The target is a polysaccharide pyruvyl transferase family protein from Bavariicoccus seileri; the chain used here may be one domain of it: MLAPKLIEEGLANNKKYKVAIIPHFKEQNHSFFAQLAKELDGSKLIDLRDEPHHVVEQIAQSELVISSSLHGLIVADSFRVPNLHLVVTNKLLGDGFKFDDYYSAYGLSHEYISFDEINDISKIPEMINNSYRITDEMVSEMQKNMIEAFPFNKDEGE
The binder is a 64-residue minibinder, and its starting sequence reads: SKSPEEKQLELGAFVYKNVKNKEDAKKLLKIFKKKEKKARDEKDKEDTIIYARTVGLLEWLINN

A model of the two together, with the target as the first chain:
């Protein structure tokens, strides 16, 4: 029982990168990602076509994620790494529906930012954290409301 | 009791540790799809999200 928690905490606490930059594979060479990798200190440009365990490890070892790939966002969420959807092109037609499916299926809002809306790359860590906190707050509030509505404790005071 | 964050991290670590190939991922995918459906049918939004993320991780491992 205790050992699994220590393994979990070790993976989560072994941070090597401040921001993982995760392009969709069709966008791997888009100039904005190269700019991010150059200008964000402590960033790591990730290629989702690399060996899968290595990709997962890199994402889990990141404090923050910005990704134009749905898979990058899903992996980040699986390790509770704060993340933000970045849009750089509209050539991923149909992928917008996949993003909406992912978020709406769980009652979450789908928030993203277009690359041309970013005036100051140094603000990206703040943008990621703000987006992620809002999402966590929404989920936590729904859970709290369910507990408070529990009939034994609150059936009259609701 | 375990927080949703702790539960998600445990499942992510479990997949990372125990999935060595696509066959492993396929076996676990069947299990977690059932857990997701059950959580969704029971309207447990917290577990639904957690299991859906785990399913997405496994599907990615199968296809890459």
């Amino acid at each position: 029982m205790l050992a699994p928690k220590l393994i979990e905490e070790g993976l989560a606490n072994n941070k090597k990168y401040k921001v993982a930059i995760i392009p969709h594979f069709k966008e791997q060479n888009h100039s904005f990602f190269a700019q991010l990798a150059k200008e964000l200190d402590g960033s790591k440009l990730i290629d989702l076509r690399d060996e899968p365990h290595h990709v997962v490890e890199q994402i889990a070892q990141s404090e923050l994620v910005i990704s134009s790939s749905l898979h990058g966002l899903i992996v980040a969420d699986s390790f509770r790494v704060p993340n933000l959807h970045l849009v750089v092109t509209n050539k991923l037609l149909g992928d917008g529906f996949k993003f909406d499916d992912y978020y709406s299926a769980y009652g979450l809002s789908h928030e993203y930012i277009s690359f041309d809306e970013i005036n100051d790359i140094s603000k990206i860590p703040e943008m990621i954290n703000n987006s992620y906190r809002i999402t966590d707050e929404m989920v936590s509030e729904m859970q709290k409301n369910m507990i408070e509505a529990f009939p034994f404790n609150k059936d009259e005071g609701e | 009791s375990k927080s949703p964050e702790e539960k998600q991290l445990e499942l992510g670590a479990f997949v990372y540790k125990n999935v060595k190939n696509k066959e492993d991922a396929k076996k676990l995918l069947k299990i977690f799809k059932k857990k997701e459906k059950k959580a969704r049918d029971e309207k447990d939004k917290e577990d639904t999200i957690i299991y859906a993320r785990t399913v997405g991780l496994l599907e990615w491992l199968i296809n890459n």

Two of the binder's helices, the first and the third, lie against the target. On helix 1, Glu5, Gln8 and Leu9 sit around the target's Arg80, with Ser78 and Phe79 close by, while Tyr16 rests on the target's His53 and Val56. On helix 3, Arg53 forms a salt bridge with the target's Asp77 and also touches its Tyr102, Ile49 meets Tyr106, and Trp60 covers a mostly greasy patch made of Leu48, Pro52, Val55, Val56 and His71. The site therefore mixes oily surface with a few charged and polar groups. Everything below about structure or binding is computed, not observed in an experiment.

The first mutant carries Gly12→Ala, on helix 1. Gly12 only grazes the target's Ser78 and Phe79. If Gly12→Ala is tested, the prediction is that it comes out behind the best design so far. The modelling gives no dependable pose for the mutant, so there are no new contacts to read. Perhaps even one extra methyl group is too much in this tight spot.

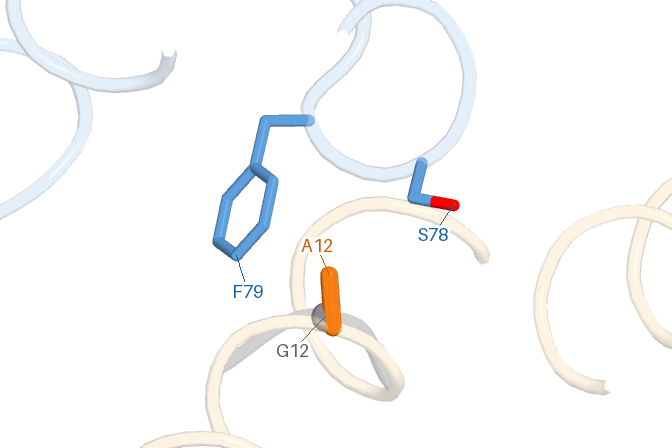
Gly12→Ala beside the target's Ser78 and Phe79 (blue), with the old residue in gray and the new one in orange. Dashes in these pictures mark polar contacts in a single prediction; the text counts only contacts that most of the models share.

The next mutant pairs two helix 1 substitutions, Glu10→Met and Ala13→Leu. Both old residues are near the target's Glu8: Ala13 rests against it, and Glu10 just reaches it. Introducing the pair is predicted to lower binding to the target. No trustworthy pose comes back, and the two effects cannot be separated. The old contacts don't explain the loss, since removing a negative charge near Glu8 might have been expected to help.

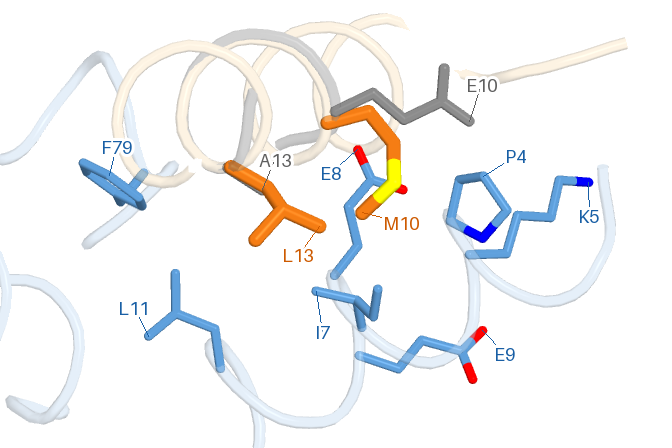
Glu10→Met and Ala13→Leu near the target's Ile7, Glu8, Leu11 and Phe79.

Another double mutant combines Leu11→Lys on helix 1 with Lys45→Thr on helix 3. Leu11 has no lasting contact with the target, and Lys45 lightly touches its Met142. In silico, the double mutant's affinity declines relative to the best design so far. Its pose is uncertain, and with so little contact at either position beforehand, the interface offers no clear reason.

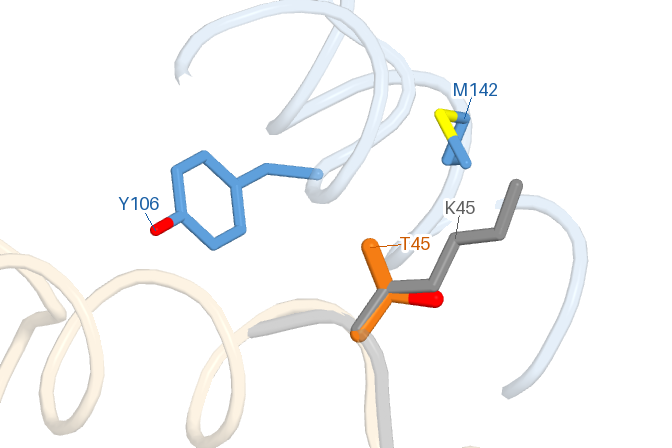
Lys45→Thr, with the target's Tyr106 and Met142.

Leu9→Gly removes a whole side chain from helix 1, one that lies against the target's Phe79 and Arg80. Flag on Leu9→Gly: a possible loss of predicted affinity. The mutant has no well-defined pose. The likely reason is simple: glycine has no side chain with which to replace leucine's oily contact with Phe79.

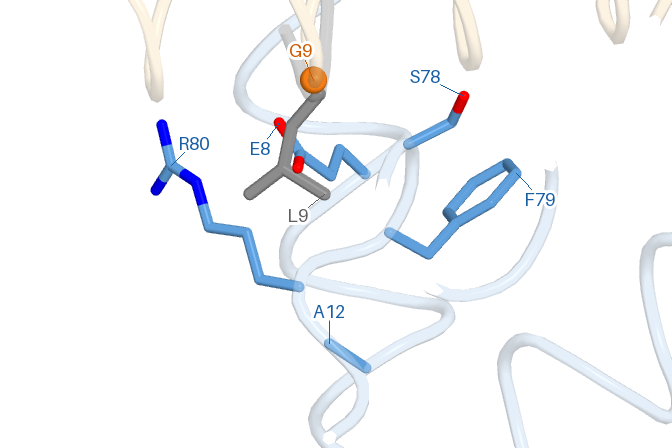
Leu9→Gly, with the target's Ala12, Phe79 and Arg80 among the neighbors.

Tyr16→Arg changes the residue near the end of helix 1 that covers the target's His53 and Val56. Tyr16 also hydrogen-bonds to His53, but through its backbone, not its ring. The substitution is predicted to be unfavorable for binding. The model cannot place the mutant with confidence. Arginine is long enough to reach the surface, but it is charged and lacks the aromatic ring, which probably suits Val56 poorly.

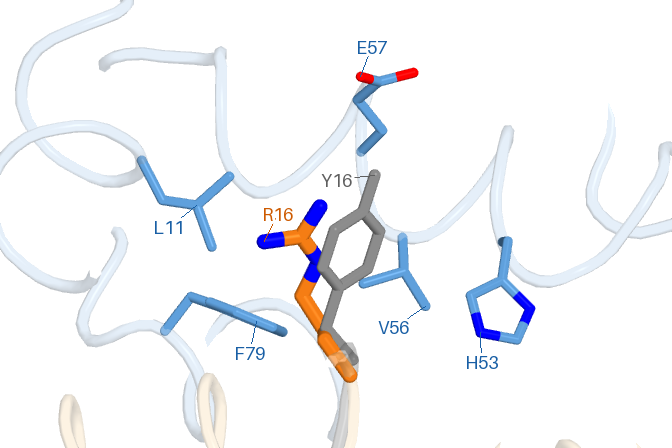
Tyr16→Arg, with the target's His53, Val56 and Glu57.

Trp60→Ala, on helix 3, trims the large side chain that spans the target's Leu48, Pro52, Val55, Val56 and His71. Introduced into this binder, it is a predicted setback for binding. No firm pose emerges. Alanine is probably too small to cover so broad an oily patch.

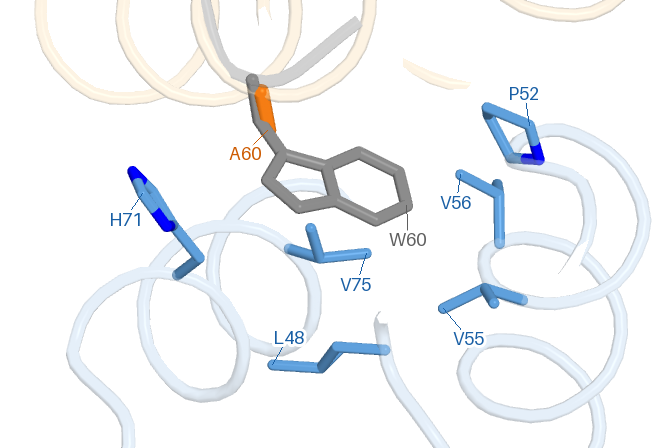
Trp60→Ala over the target's Leu48, Pro52, Val55, Val56 and His71.

Tyr16→Asn returns to the tyrosine that covers the target's His53 and Val56. If this mutant is tested, the prediction is that it comes out behind the best design so far. Again the pose is unreliable. Asparagine is uncharged, so charge alone cannot account for both results at this position; what arginine and asparagine share is the loss of the aromatic ring.

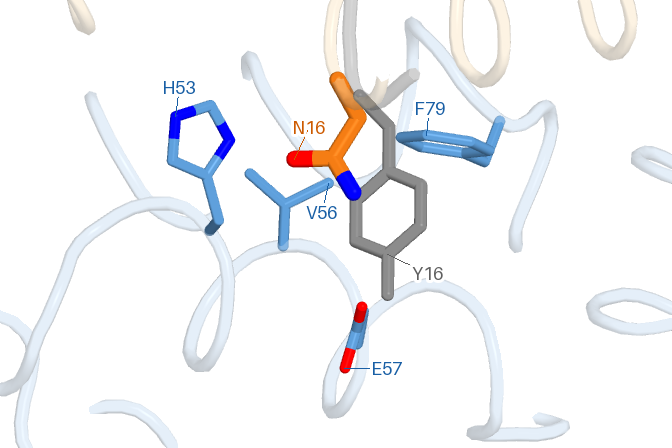
Tyr16→Asn, with the target's His53, Val56 and Glu57.

Arg53→His alters the helix 3 residue that pairs with the target's Asp77 and touches Tyr102, though it also sits near the like-charged Arg80. Introducing Arg53→His is predicted to lower binding to the target. The mutant's pose stays unresolved. Histidine is shorter and mostly neutral at normal pH, so it is likely a weaker partner for Asp77.

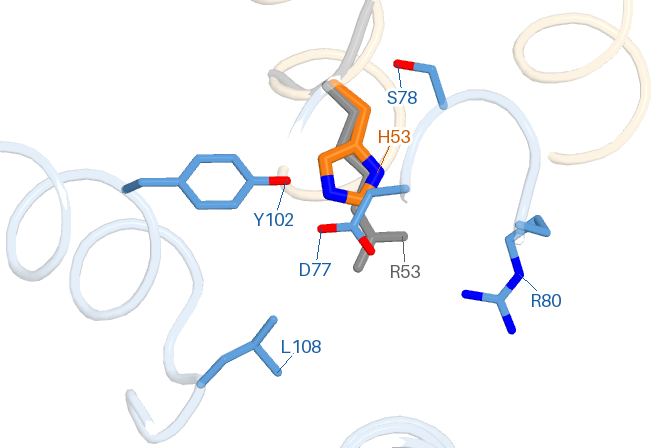
Arg53→His near the target's Asp77, Arg80 and Tyr102.

Leu57→Val is a small change on helix 3, where Leu57 makes light contact with the target's Val56, Ile74, Val75 and Ser78. In silico, the mutant's affinity declines relative to the best design so far. There is no confident placement to inspect. Valine is just as oily but shorter, so reach may be what is missing.

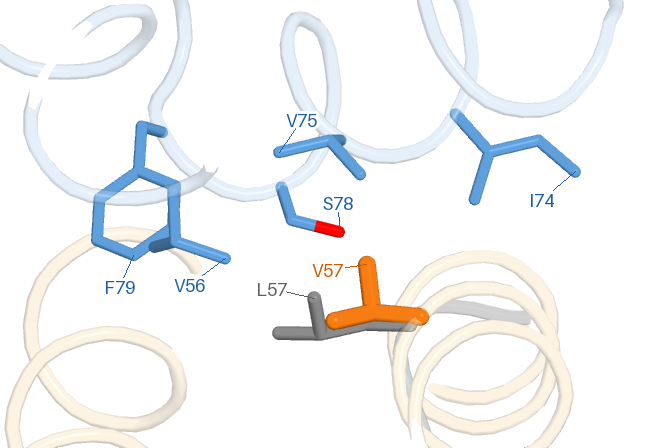
Leu57→Val, with the target's Val56, Ile74, Val75 and Ser78.

Lys20→Arg swaps one positive residue for another in the loop after helix 1, where Lys20 brushes the target's His53. Flag on Lys20→Arg: a possible loss of predicted affinity. The pose is not dependable, and because the charge is unchanged, the contacts don't explain the result.

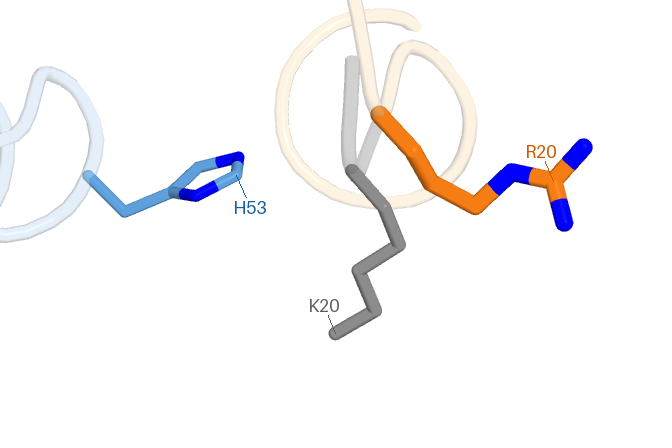
Lys20→Arg beside the target's His53.

Gln8→Ile puts an oily side chain on helix 1 in place of a polar one that lies against the target's Ser78 and Arg80. The substitution is predicted to be unfavorable for binding. The modelled complex is too uncertain to show new contacts. Isoleucine cannot hydrogen-bond through its side chain, which is a plausible handicap beside two polar neighbors.

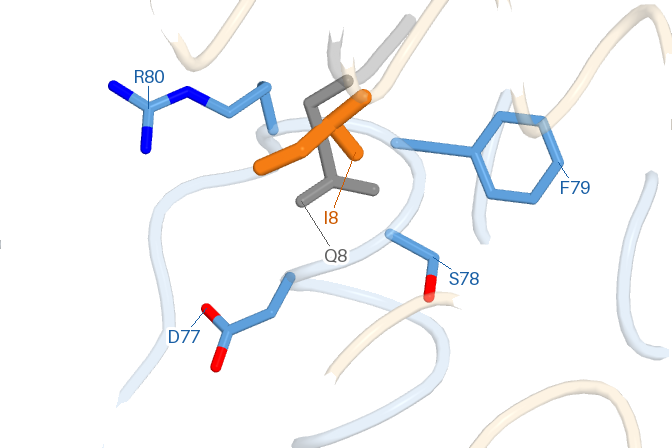
Gln8→Ile near the target's Ser78, Phe79 and Arg80.

The next mutant joins Ile49→Val and Arg53→Leu on helix 3. Ile49 lies against the target's Tyr106; Arg53 holds the salt bridge with Asp77 and touches Tyr102. Introduced together, they are a predicted setback for binding. No clear pose is found. Losing the positive charge opposite Asp77 is a likely contributor, but the share due to Ile49→Val is unknown.

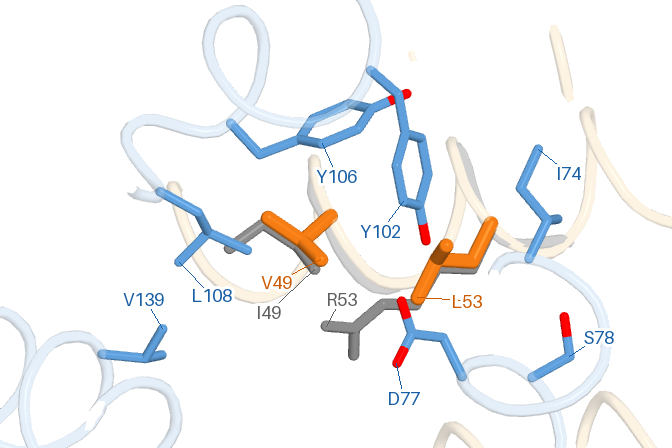
Ile49→Val and Arg53→Leu, with the target's Asp77, Tyr102 and Tyr106.

Gly56→Leu adds a side chain to the middle of helix 3, where Gly56 barely meets the target's Ile74. If this mutant is tested, the prediction is that it comes out far ahead of the best design so far. Leu56 now lies against the target's Ile74, Phe97 and Tyr102. The whole pose shifts: Leu9 trades Arg80 for Ala12, Leu61 reaches Pro52, and Glu36 hydrogen-bonds to Tyr106. Leucine probably fills oily space that glycine leaves empty. Gly56→Leu is kept, and later mutants build on it.

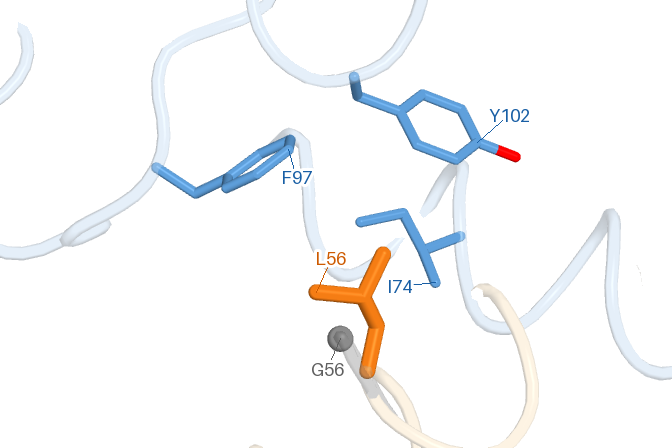
Gly56→Leu, with the target's Ile74, Phe97 and Tyr102.

Trp60→Phe revisits the aromatic position on helix 3. In the shifted pose, Trp60 touches the target's Pro52, Val55 and His71. Introducing Trp60→Phe is predicted to raise binding to the target. Phe60 meets those three and also Leu48, Val56 and Val75, while Leu57 now rests on Val75. In exchange, Leu9 loses Ala12, Tyr16 loses Val56, and Glu5 comes near the like-charged Asp136. The smaller ring, still aromatic and oily, may simply settle better into this patch. Phe60 joins Leu56 in the best design so far.

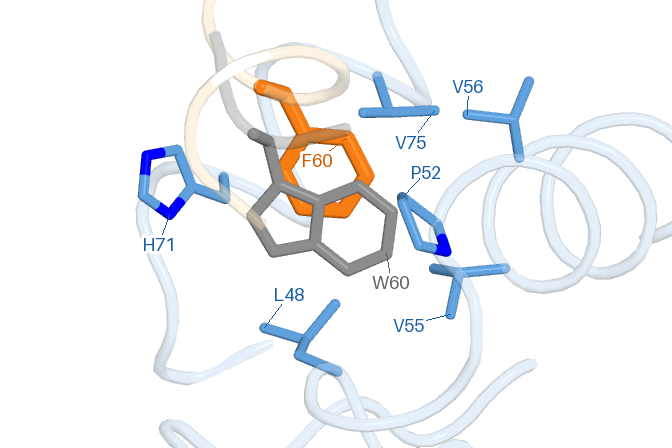
Trp60→Phe over the target's Leu48, Pro52, Val55, Val56, His71 and Val75.

Arg53→Glu reverses the charge at a position already seen. Arg53 here touches the target's Asp77 and Tyr102, hydrogen-bonds to Tyr102, and still sits near Arg80. In silico, the mutant's affinity declines sharply relative to the best design so far. No credible pose is returned. A negative side chain facing Asp77 should repel it, and any attraction to Arg80 evidently does not compensate in the prediction.

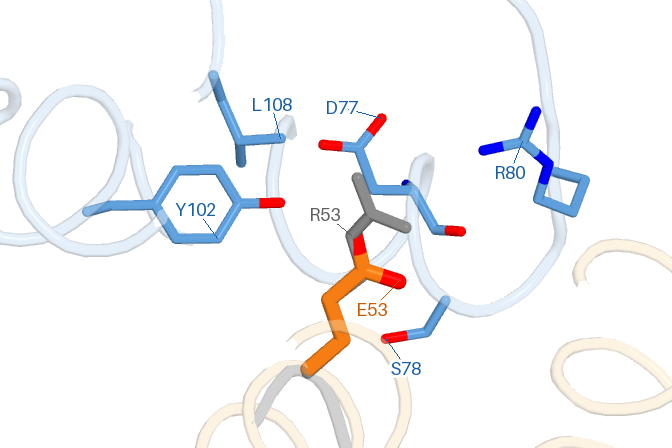
Arg53→Glu, with the target's Asp77, Arg80 and Tyr102.

Ala13→Glu on helix 1 is combined with Lys45→Arg on helix 3. Ala13 slightly touches the target's Ile7 and Phe79, and Lys45 does the same with Met146 and Phe150. Flag on the pair: a possible gain in predicted affinity. Glu13 now lies against Leu6, Gly10, Leu11 and Phe79, and its side chain hydrogen-bonds to the backbone of Leu11 and Ala12. Arg45's side chain hydrogen-bonds to the backbone of Tyr106. Leu9 gains Ile7 and Ala12, Glu10 gains Ile7, and Glu5 moves away from Asp136. The new hydrogen bonds are a plausible reason, though neither substitution can claim the credit alone. Both are carried forward.

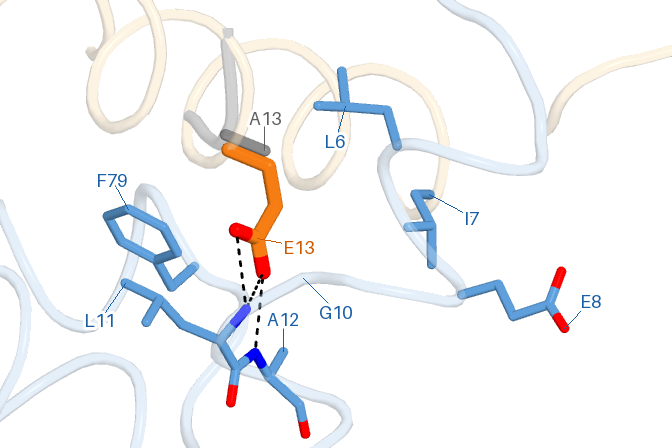
Ala13→Glu, with the target's Leu6, Gly10, Leu11, Ala12 and Phe79.

Ala52→Met lengthens a helix 3 side chain that lies against the target's Tyr106. The substitution is predicted to be neutral for binding. Met52 touches both Tyr102 and Tyr106, and Arg40 gains a hydrogen bond to Tyr106, but Glu5 lets go of Arg80. These changes may roughly cancel. Ala52 stays in place.

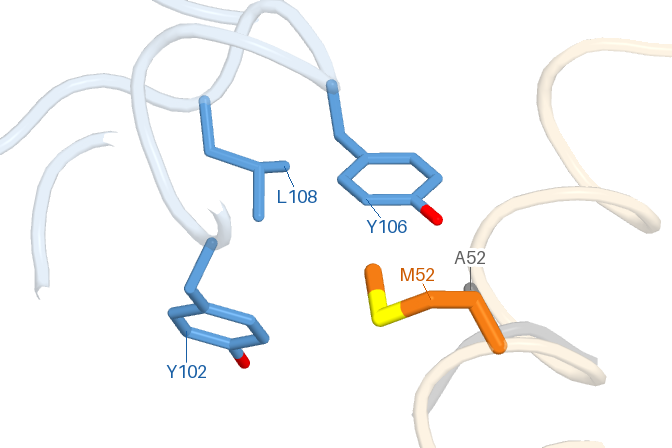
Ala52→Met, with the target's Tyr102 and Tyr106.

The overall best is thus the starting design plus Gly56→Leu, Trp60→Phe, Ala13→Glu and Lys45→Arg, predicted to bind far better than the start: SKSPEEKQLELGEFVYKNVKNKEDAKKLLKIFKKKEKKARDEKDREDTIIYARTVLLLEFLINN

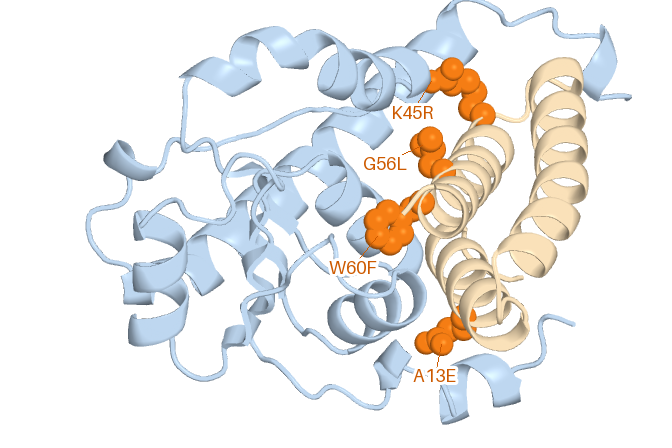
The whole final complex, with the target in pale blue, the binder in pale orange and the changed side chains as orange spheres.

What does this target want from a binder? At position 60, the predictions favor an aromatic side chain over the patch around Pro52, Val55 and His71: phenylalanine ranks above tryptophan, and alanine falls short of tryptophan. At 56, they favor leucine over glycine, against Ile74 and Tyr102. Leucine also looks worth keeping at 9 and 57, where glycine and valine, respectively, do worse.

Position 53 calls for arginine facing Asp77. Histidine ranks lower, glutamate far lower, and leucine also loses, though only alongside another substitution. Position 16 favors tyrosine over arginine or asparagine, and position 8 favors polar glutamine over isoleucine. Glutamate at 13 and arginine at 45 look promising as a pair, each offering hydrogen bonds to the target's backbone, but their separate worth is untested. Position 52 seems tolerant.

The things to avoid are a negative charge opposite Asp77, lost side chains over the oily patches, and the assumption that mild changes are safe: Gly12→Ala and Lys20→Arg both rank worse, for reasons the contacts leave largely open.